User: The target is curli assembly protein CsgC from Plesiomonas.

Target sequence: MLALLLAGAVQSQIWFTRQQHDQTTDIVTHARSAQTCECSYSVSVNKTGPSGTSRTTQQQDVTLTAGQDQALSTLRFTLSPQDKVHISVKLYQGDTLLSEAQTQIPDTASKQH

Starting binder sequence: MKLTVRVKLPDGSWEEATKELKDEEEAERYIEAAREIFRKYGYTIILRIDGERSRREITFEPN

Computed backbone of the complex, before any changes:
Amino acid sequence: MLALLLAGAVQSQIWFTRQQHDQTTDIVTHARSAQTCECSYSVSVNKTGPSGTSRTTQQQDVTLTAGQDQALSTLRFTLSPQDKVHISVKLYQGDTLLSEAQTQIPDTASKQH
Amino acid sequence: MKLTVRVKLPDGSWEEATKELKDEEEAERYIEAAREIFRKYGYTIILRIDGERSRREITFEPN
Repeated sequence: MLALLLAGAVQSQIWFTRQQHDQTTDIVTHARSAQTCECSYSVSVNKTGPSGTSRTTQQQDVTLTAGQDQALSTLRFTLSPQDKVHISVKLYQGDTLLSEAQTQIPDTASKQH
Repeated sequence: MKLTVRVKLPDGSWEEATKELKDEEEAERYIEAAREIFRKYGYTIILRIDGERSRREITFEPN
């Protein structure tokens, strides 16, 4: 019994949910950790468009409770059709990268391999 | 909460200013003001906002 539980070694996960409303897109970043951790995450947002580029980076301390789906951030974008956004989220415990995920707007750029 | 703003002038030099911010709402007002200046004049602008448990950096850069 103990060996099977330990063999299911615990992983951290990051994923995105998105919701589109007219020209507004909401992207919620979710995380789940199998172990409670005093972690931090970084969010990088790179927006490019006809008038130029904006780049945002944010780092935030977070306590993840074991087994809980937790919303880390909600990003809201009001974009023109020519704008492109790339979002990258990384979860850390200390200096150790636990998990990483990326997404983009528009979503039709499907080559993420 | 501390705001640091850096602006690259047309001659290539940088100007920098700092201000203590009261709350997140004030930070958002400064970010929007910087976005409007960027839209209007096209200067490179970097904003850094340091909080107790978070750090943000926003860069506007022309094409």

All structures and effects on binding discussed here are computed predictions, not laboratory measurements.

How would you characterise the impact of p.Arg55His + p.Glu57Ser in the binder on the bound state?

Reply: The predicted bound state is about as stable as before, so the starting binder remains the template for further mutations. Binder His55 loses the arginine's extra hydrogen bond to target Gln59, but positions 55 and 57 keep their backbone hydrogen bonds to target Gln59 and Thr57. Strands pair through their backbones, which may explain the tolerance.

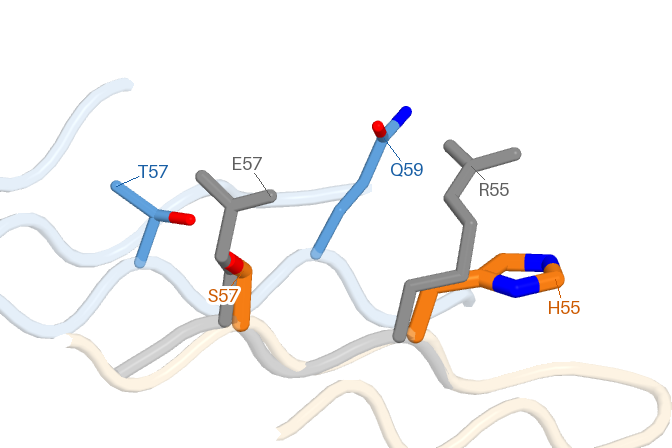
Binder p.Arg55His + p.Glu57Ser beside target Thr57 and Gln59, with old side chains gray, new ones orange and target residues blue. Throughout, dashed lines are the polar contacts of just the one model drawn; a bond that most other predictions lack is treated as absent in the text.

User: Is the p.Arg56Val + p.Glu57Lys design a better binder than the template?

Reply: No, it is predicted to be poorer. In the template, binder Arg56 rests against target Gln58, and binder Glu57 pairs with the backbone of target Thr57. The new design cannot be placed reliably, so its contacts offer no explanation.

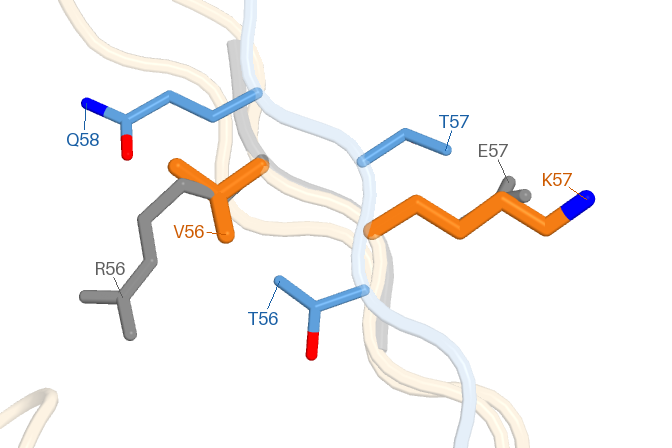
Binder p.Arg56Val + p.Glu57Lys overlaid on the template's pose, with target Thr56, Thr57 and Gln58.

User: Following p.Phe38Ala + p.Ile58Leu, how does the binder compare with the template?

Reply: It is predicted to bind worse, with no dependable bound arrangement. In the template, Phe38 on the binder's helix grazes target Ser51 and Gly52, while binder Ile58 lies against target Thr56. Removing the ring or losing a beta-branched residue, which suits strands, could each contribute.

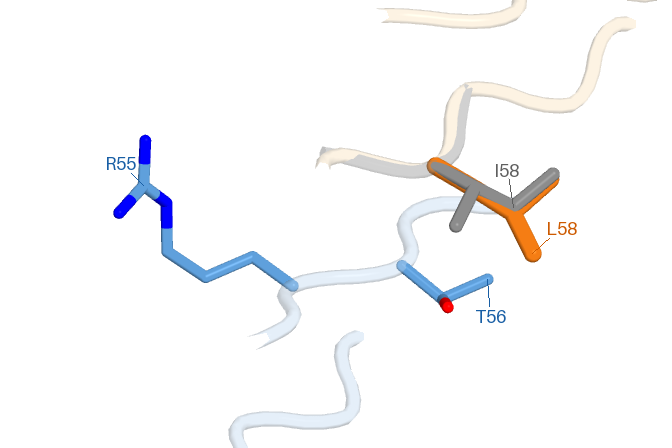
Binder p.Ile58Leu overlaid on the template's pose, with target Arg55 and Thr56.

User: What consequence does p.Glu57Leu + p.Ile58His + p.Glu61Tyr have for binding?

Reply: Predicted binding becomes weaker, and the binder's position is uncertain. All three mutations lie in the pairing strand. Tyrosine cannot reproduce the salt bridge from binder Glu61 to target Arg55, and histidine puts a polar ring where binder Ile58 meets target Thr56, but neither is tested alone.

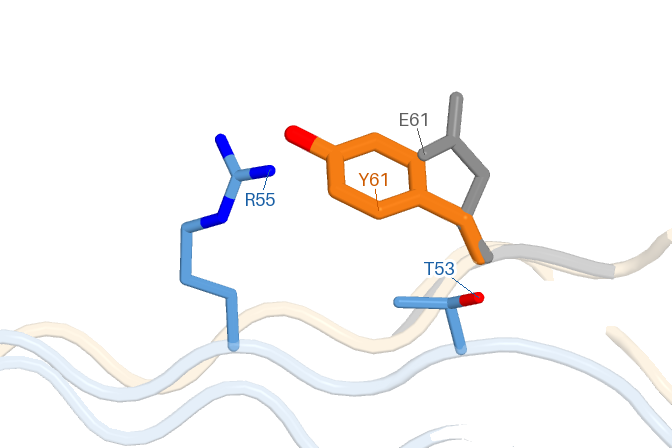
Binder p.Glu61Tyr with target Thr53 and Arg55.

User: What is the net effect of altering the template with p.Arg55Asn + p.Asn63Arg?

Reply: A net loss in predicted binding. In the template, binder Arg55 hydrogen bonds to target Gln59, and the binder's terminal Asn63 bonds to the backbone of target Gly49 and Pro50. No trustworthy complex emerges for this design, so what the replacements do is unclear.

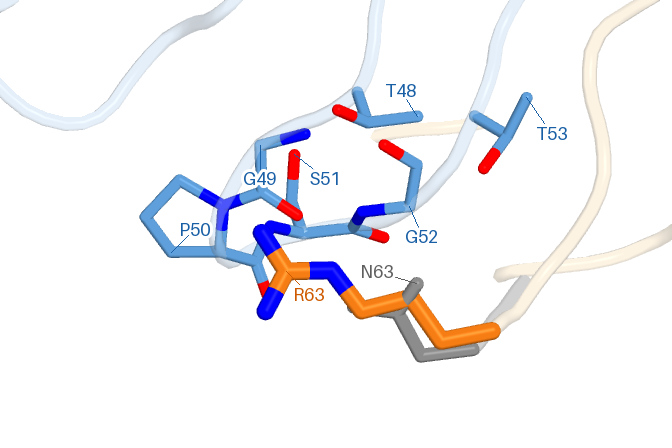
Binder p.Asn63Arg overlaid on the template's pose, with target Thr48 through Thr53.

User: Will the target be bound less tightly after p.Arg56Ala + p.Glu61Asp?

Reply: No, about equally tightly in the prediction, and the template stays. Binder Ala56 still touches target Gln58, and the shorter Asp61 retains the salt bridge to target Arg55, suggesting that neither site needs its original length. Elsewhere, binder Asn63 shifts its hydrogen bonding from target Gly49 and Pro50 to Thr53.

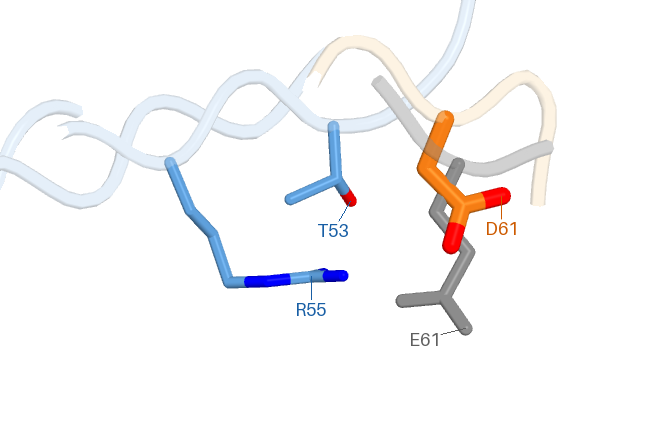
Binder p.Glu61Asp with target Thr53 and Arg55.

User: How does p.Arg39Glu + p.Arg56Lys + p.Thr59Ile affect the bound state?

Reply: The modelled bound state is stabilised, and this design becomes the template. On the binder's helix, Glu39 now brushes target Ser51, and Phe38 settles against that same serine. Binder Lys56 and Ile59 keep their predecessors' contacts with target Gln58 and Arg55, respectively. A closer fit of the helix may help, though no single mutation can be credited.

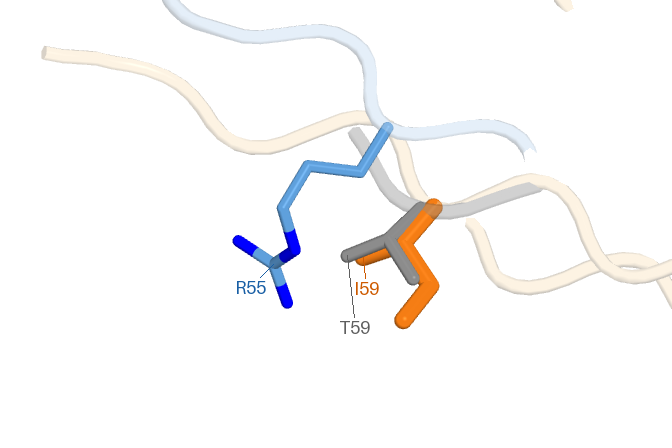
Binder p.Thr59Ile with target Arg55.

User: Does p.Glu36Arg + p.Ile58Val make a better binder than this template?

Reply: Yes, it is the better binder by prediction, and both mutations carry forward. Binder position 36 has no lasting target contact before or after, and Val58, smaller but still beta-branched, sits against target Thr56 as isoleucine does. The contacts do not explain the gain.

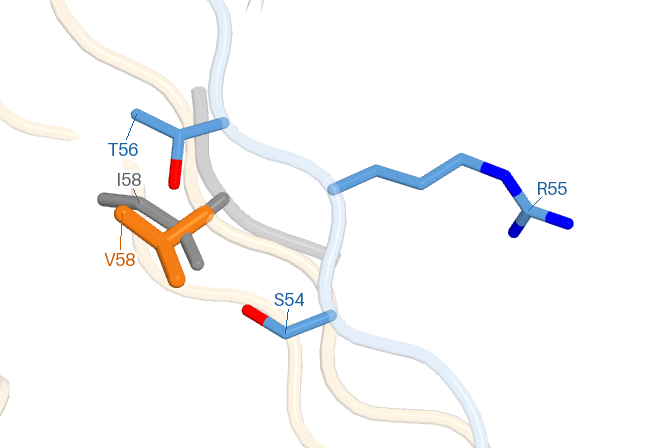
Binder p.Ile58Val with target Ser54, Arg55 and Thr56.

User: With p.Glu39Asn + p.Phe60Thr, how does binding compare with the template's?

Reply: It is predicted to be far worse. Binder Phe60 lays its ring against target Ser54, whereas the small threonine only skims target Thr53 and Ser54. Binder position 39 makes only glancing contact either way. Lost aromatic packing is a plausible cause, although the mutations are not separated.

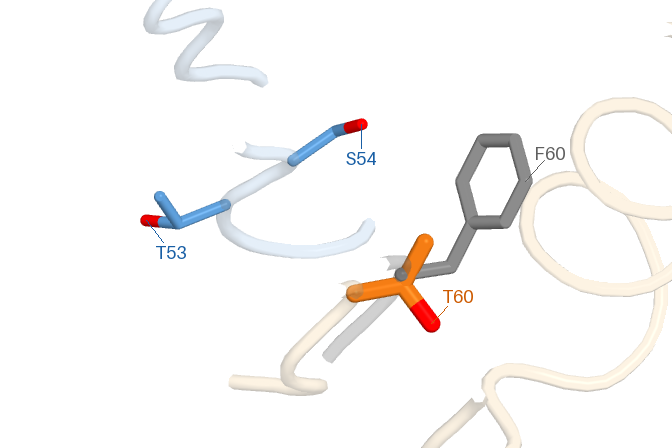
Binder p.Phe60Thr with target Thr53 and Ser54.

User: What does p.Arg35Glu + p.Ile37Val do to binding?

Reply: Computed binding becomes stronger, making this the new template. Binder Arg35 has no stable target contact, but glutamate at this helix position forms a salt bridge with target Lys47. Replacing a like charge with an opposite one probably helps. Binder position 37 has no steady contact either way, though an indirect contribution remains possible.

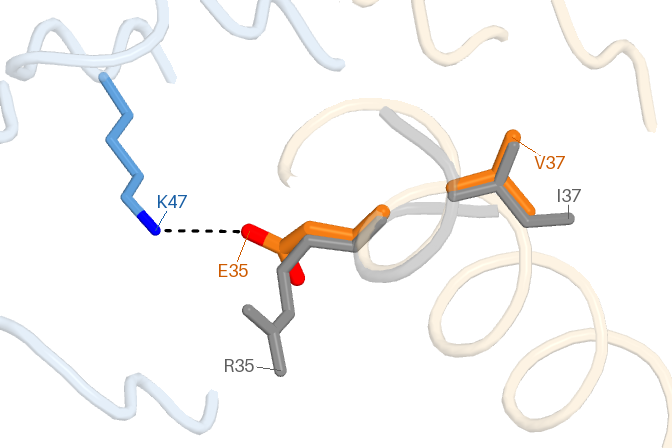
Binder p.Arg35Glu + p.Ile37Val with target Lys47.

User: What is the net effect of p.Arg53Trp + p.Arg55Lys + p.Asn63Leu?

Reply: A predicted net loss in binding. Binder Trp53 gives up the arginine's salt bridge and packing with target Asp61, and binder Lys55 keeps only the backbone pairing with target Gln59. Binder Leu63 trades a hydrogen bond to target Pro50 for packing against Pro50 and Gly52, which apparently fails to offset the lost polar contacts.

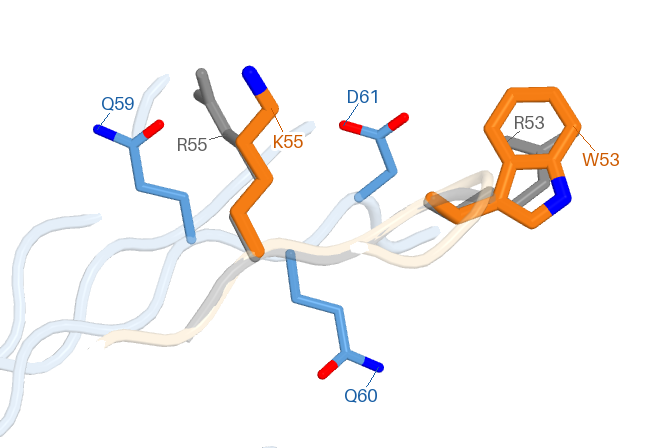
Binder p.Arg53Trp + p.Arg55Lys with target Gln59, Gln60 and Asp61.

User: Will the target be held less tightly after p.Glu35Arg + p.Phe38Glu?

Reply: Yes, far less tightly, as modelled. Binder Arg35 loses the salt bridge to target Lys47, and binder Glu38 scarcely reaches target Ser51, where phenylalanine covers Ser51 and Gly52. The bridge from binder Arg53 to target Asp61 also disappears. The helix seems to benefit from both charge pairing and packing, but their shares are unresolved.

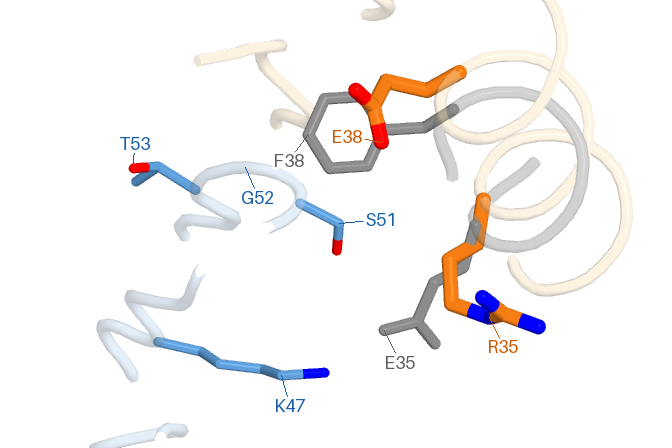
Binder p.Glu35Arg + p.Phe38Glu with target Lys47, Ser51, Gly52 and Thr53.

User: How would you characterise the bound state after p.Val58Asn + p.Ile59Tyr?

Reply: It is predicted to be greatly destabilised. Binder Asn58 adds a hydrogen bond to target Thr56, and binder Tyr59 adds packing against target Arg55, so the contacts do not account for the loss. One possibility is that removing adjacent beta-branched residues leaves the strand less inclined to hold its shape.

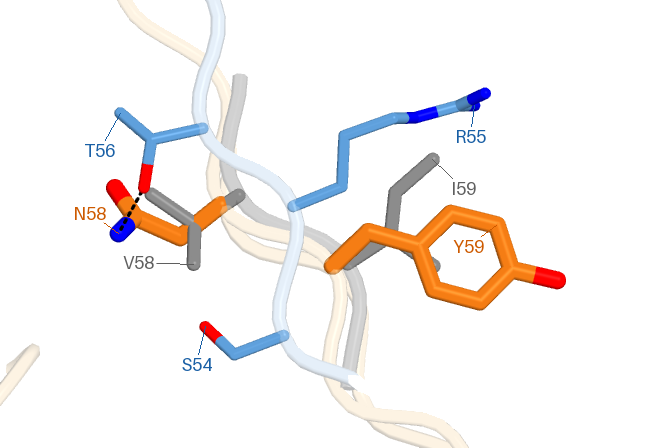
Binder p.Val58Asn + p.Ile59Tyr with target Ser54, Arg55 and Thr56.

User: Is the p.Glu39Arg + p.Arg55Lys + p.Val58Glu design a better binder than the template?

Reply: No, it is expected to be much poorer. Binder Arg39 loses a faint contact with target Ser51, and binder Lys55 retains only backbone bonding to target Gln59. Binder Glu58 gains a hydrogen bond to target Thr56, but, as with asparagine, that may be poor compensation for replacing a nonpolar side chain.

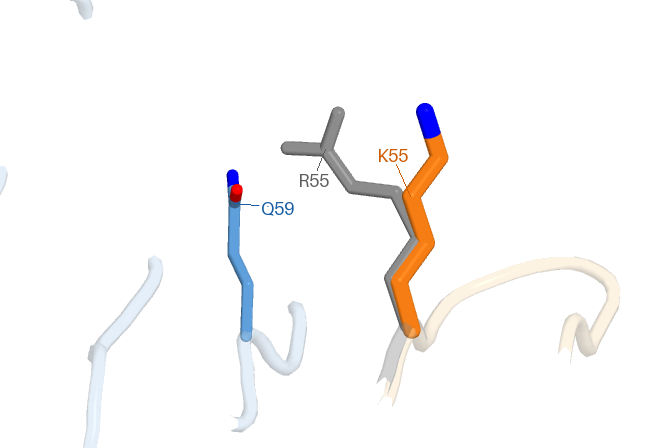
Binder p.Arg55Lys with target Gln59.

User: Following p.Arg53Ala + p.Pro62His + p.Asn63Met, how does the binder compare?

Reply: It binds far worse than the template in the prediction. Binder Ala53 keeps only its backbone bond to target Asp61. At the binder's tail, His62 bonds to the backbone of target Ser51, while Met63 leaves target Pro50 to lie against Thr53. Binder Phe38 also loses its packing with target Ser51, so both ends of the interface may suffer.

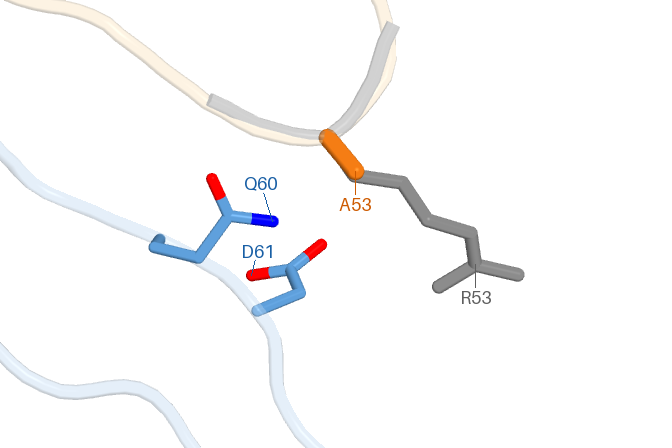
Binder p.Arg53Ala with target Gln60 and Asp61.

User: What consequence does p.Ile59Glu + p.Phe60Ser have?

Reply: Predicted binding becomes much weaker, with no reliable placement on the target. In the template, binder Ile59 pairs with the backbone of target Arg55, and binder Phe60 covers target Ser54. Swapping both hydrophobic side chains for polar ones may undermine the strand and its packing, even with an acid introduced near the target's arginine.

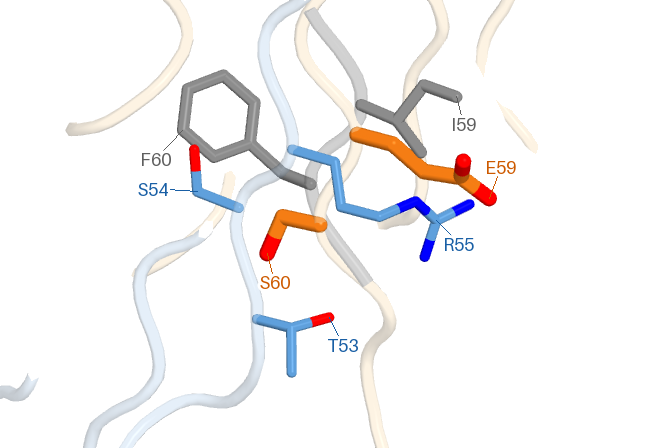
Binder p.Ile59Glu + p.Phe60Ser overlaid on the template's pose, with target Thr53, Ser54 and Arg55.

User: What is the net effect on binding of p.Phe38Tyr + p.Glu39Tyr + p.Asn63His?

Reply: A net loss is predicted. Binder Tyr38 hydrogen bonds to the target backbone from Ser51 to Thr53 but no longer packs against Gly52, and binder Tyr39 bonds to target Lys47. Binder His63 exchanges the bond to target Pro50 for backbone pairing with Ser51. These contacts give no clear reason, although new hydrogen bonds need not repay the cost of displacing water.

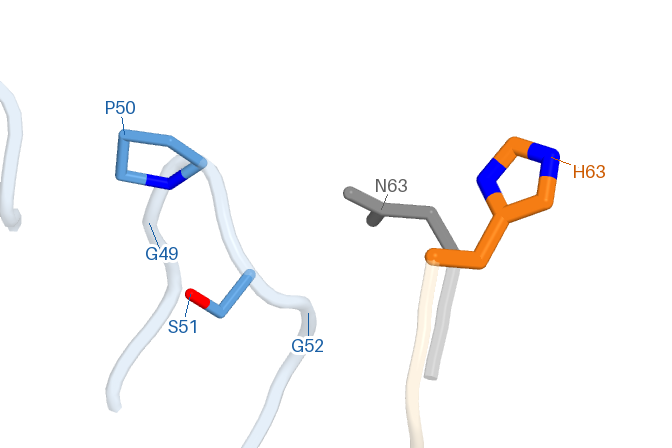
Binder p.Asn63His with target Gly49, Pro50, Ser51 and Gly52.

User: Will the target be bound less tightly after p.Phe38Asn + p.Ser54His + p.Val58Glu?

Reply: Yes, far less tightly by prediction, and the bound geometry is unresolved. In the template, binder Phe38 meets target Ser51 and Gly52, binder Ser54 meets target Gln60, and binder Val58 meets target Thr56. Making positions 38 and 58 polar fits earlier losses, but the histidine may also contribute.

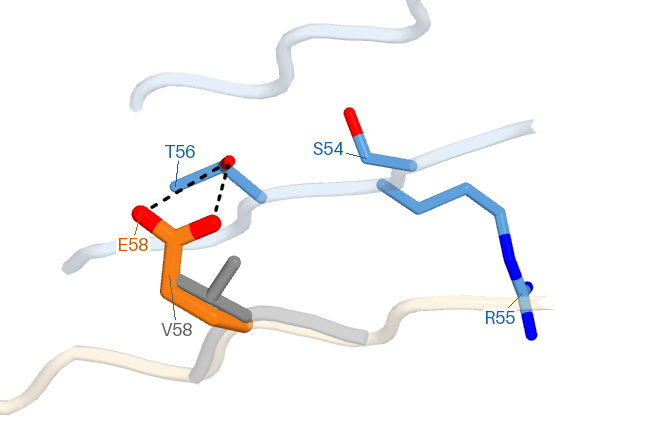
Binder p.Val58Glu with target Ser54, Arg55 and Thr56.

User: What impact does p.Arg55Leu + p.Lys56Ile have on the bound state?

Reply: The computed bound state is destabilised. Binder Leu55 keeps only backbone pairing with target Gln59, and binder Ile56 touches target Gln58 but loses the lysine's contact with target Thr56. Since histidine at 55 and alanine at 56 are tolerated in earlier designs, lost reach is probably not the whole explanation.

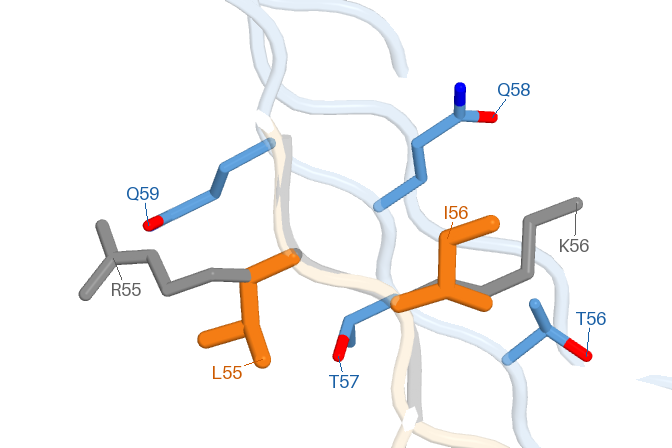
Binder p.Arg55Leu + p.Lys56Ile with target Thr56 through Gln59.

User: Which design is best overall?

Reply: The current template, predicted to bind far better than the starting binder and with a confidently modelled interface. It carries p.Arg35Glu + p.Glu36Arg + p.Ile37Val + p.Arg39Glu + p.Arg56Lys + p.Ile58Val + p.Thr59Ile.

Final binder sequence: MKLTVRVKLPDGSWEEATKELKDEEEAERYIEAAERVFEKYGYTIILRIDGERSRKEVIFEPN

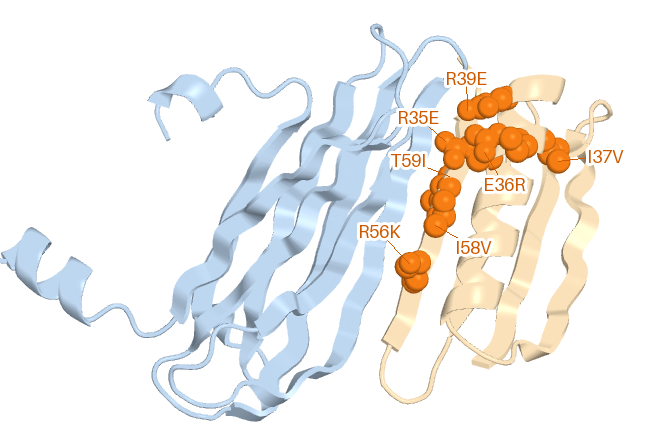
The final complex, with the target pale blue, the binder pale orange and side chains that differ from the start as orange spheres.

User: What does this target want from a binder?

Reply: The predictions favor strand pairing, with the backbones of binder positions 53, 55, 57, 59 and 61 bonded to target Asp61, Gln59, Thr57, Arg55 and Thr53. Side-chain preferences are inferences, because every design combines mutations.

Complementary charges flank the pairing: binder Arg53 meets target Asp61, an acid at binder 61 meets target Arg55, and binder Glu35 meets target Lys47. For packing, the favored binder residues are Phe38 over the target's Ser51 and Gly52, Phe60 against target Ser54, and beta-branched Val58 and Ile59 mid-strand. Binder Arg55 and Asn63 add hydrogen bonds to target Gln59 and Pro50, though the former appears dispensable in the starting binder.

The predictions disfavor designs that make binder position 58 polar, remove the ring at 38 or 60, put valine or isoleucine at 56, or give up the salt bridges. They favor preserving nonpolar packing and matched charges over simply adding hydrogen bonds.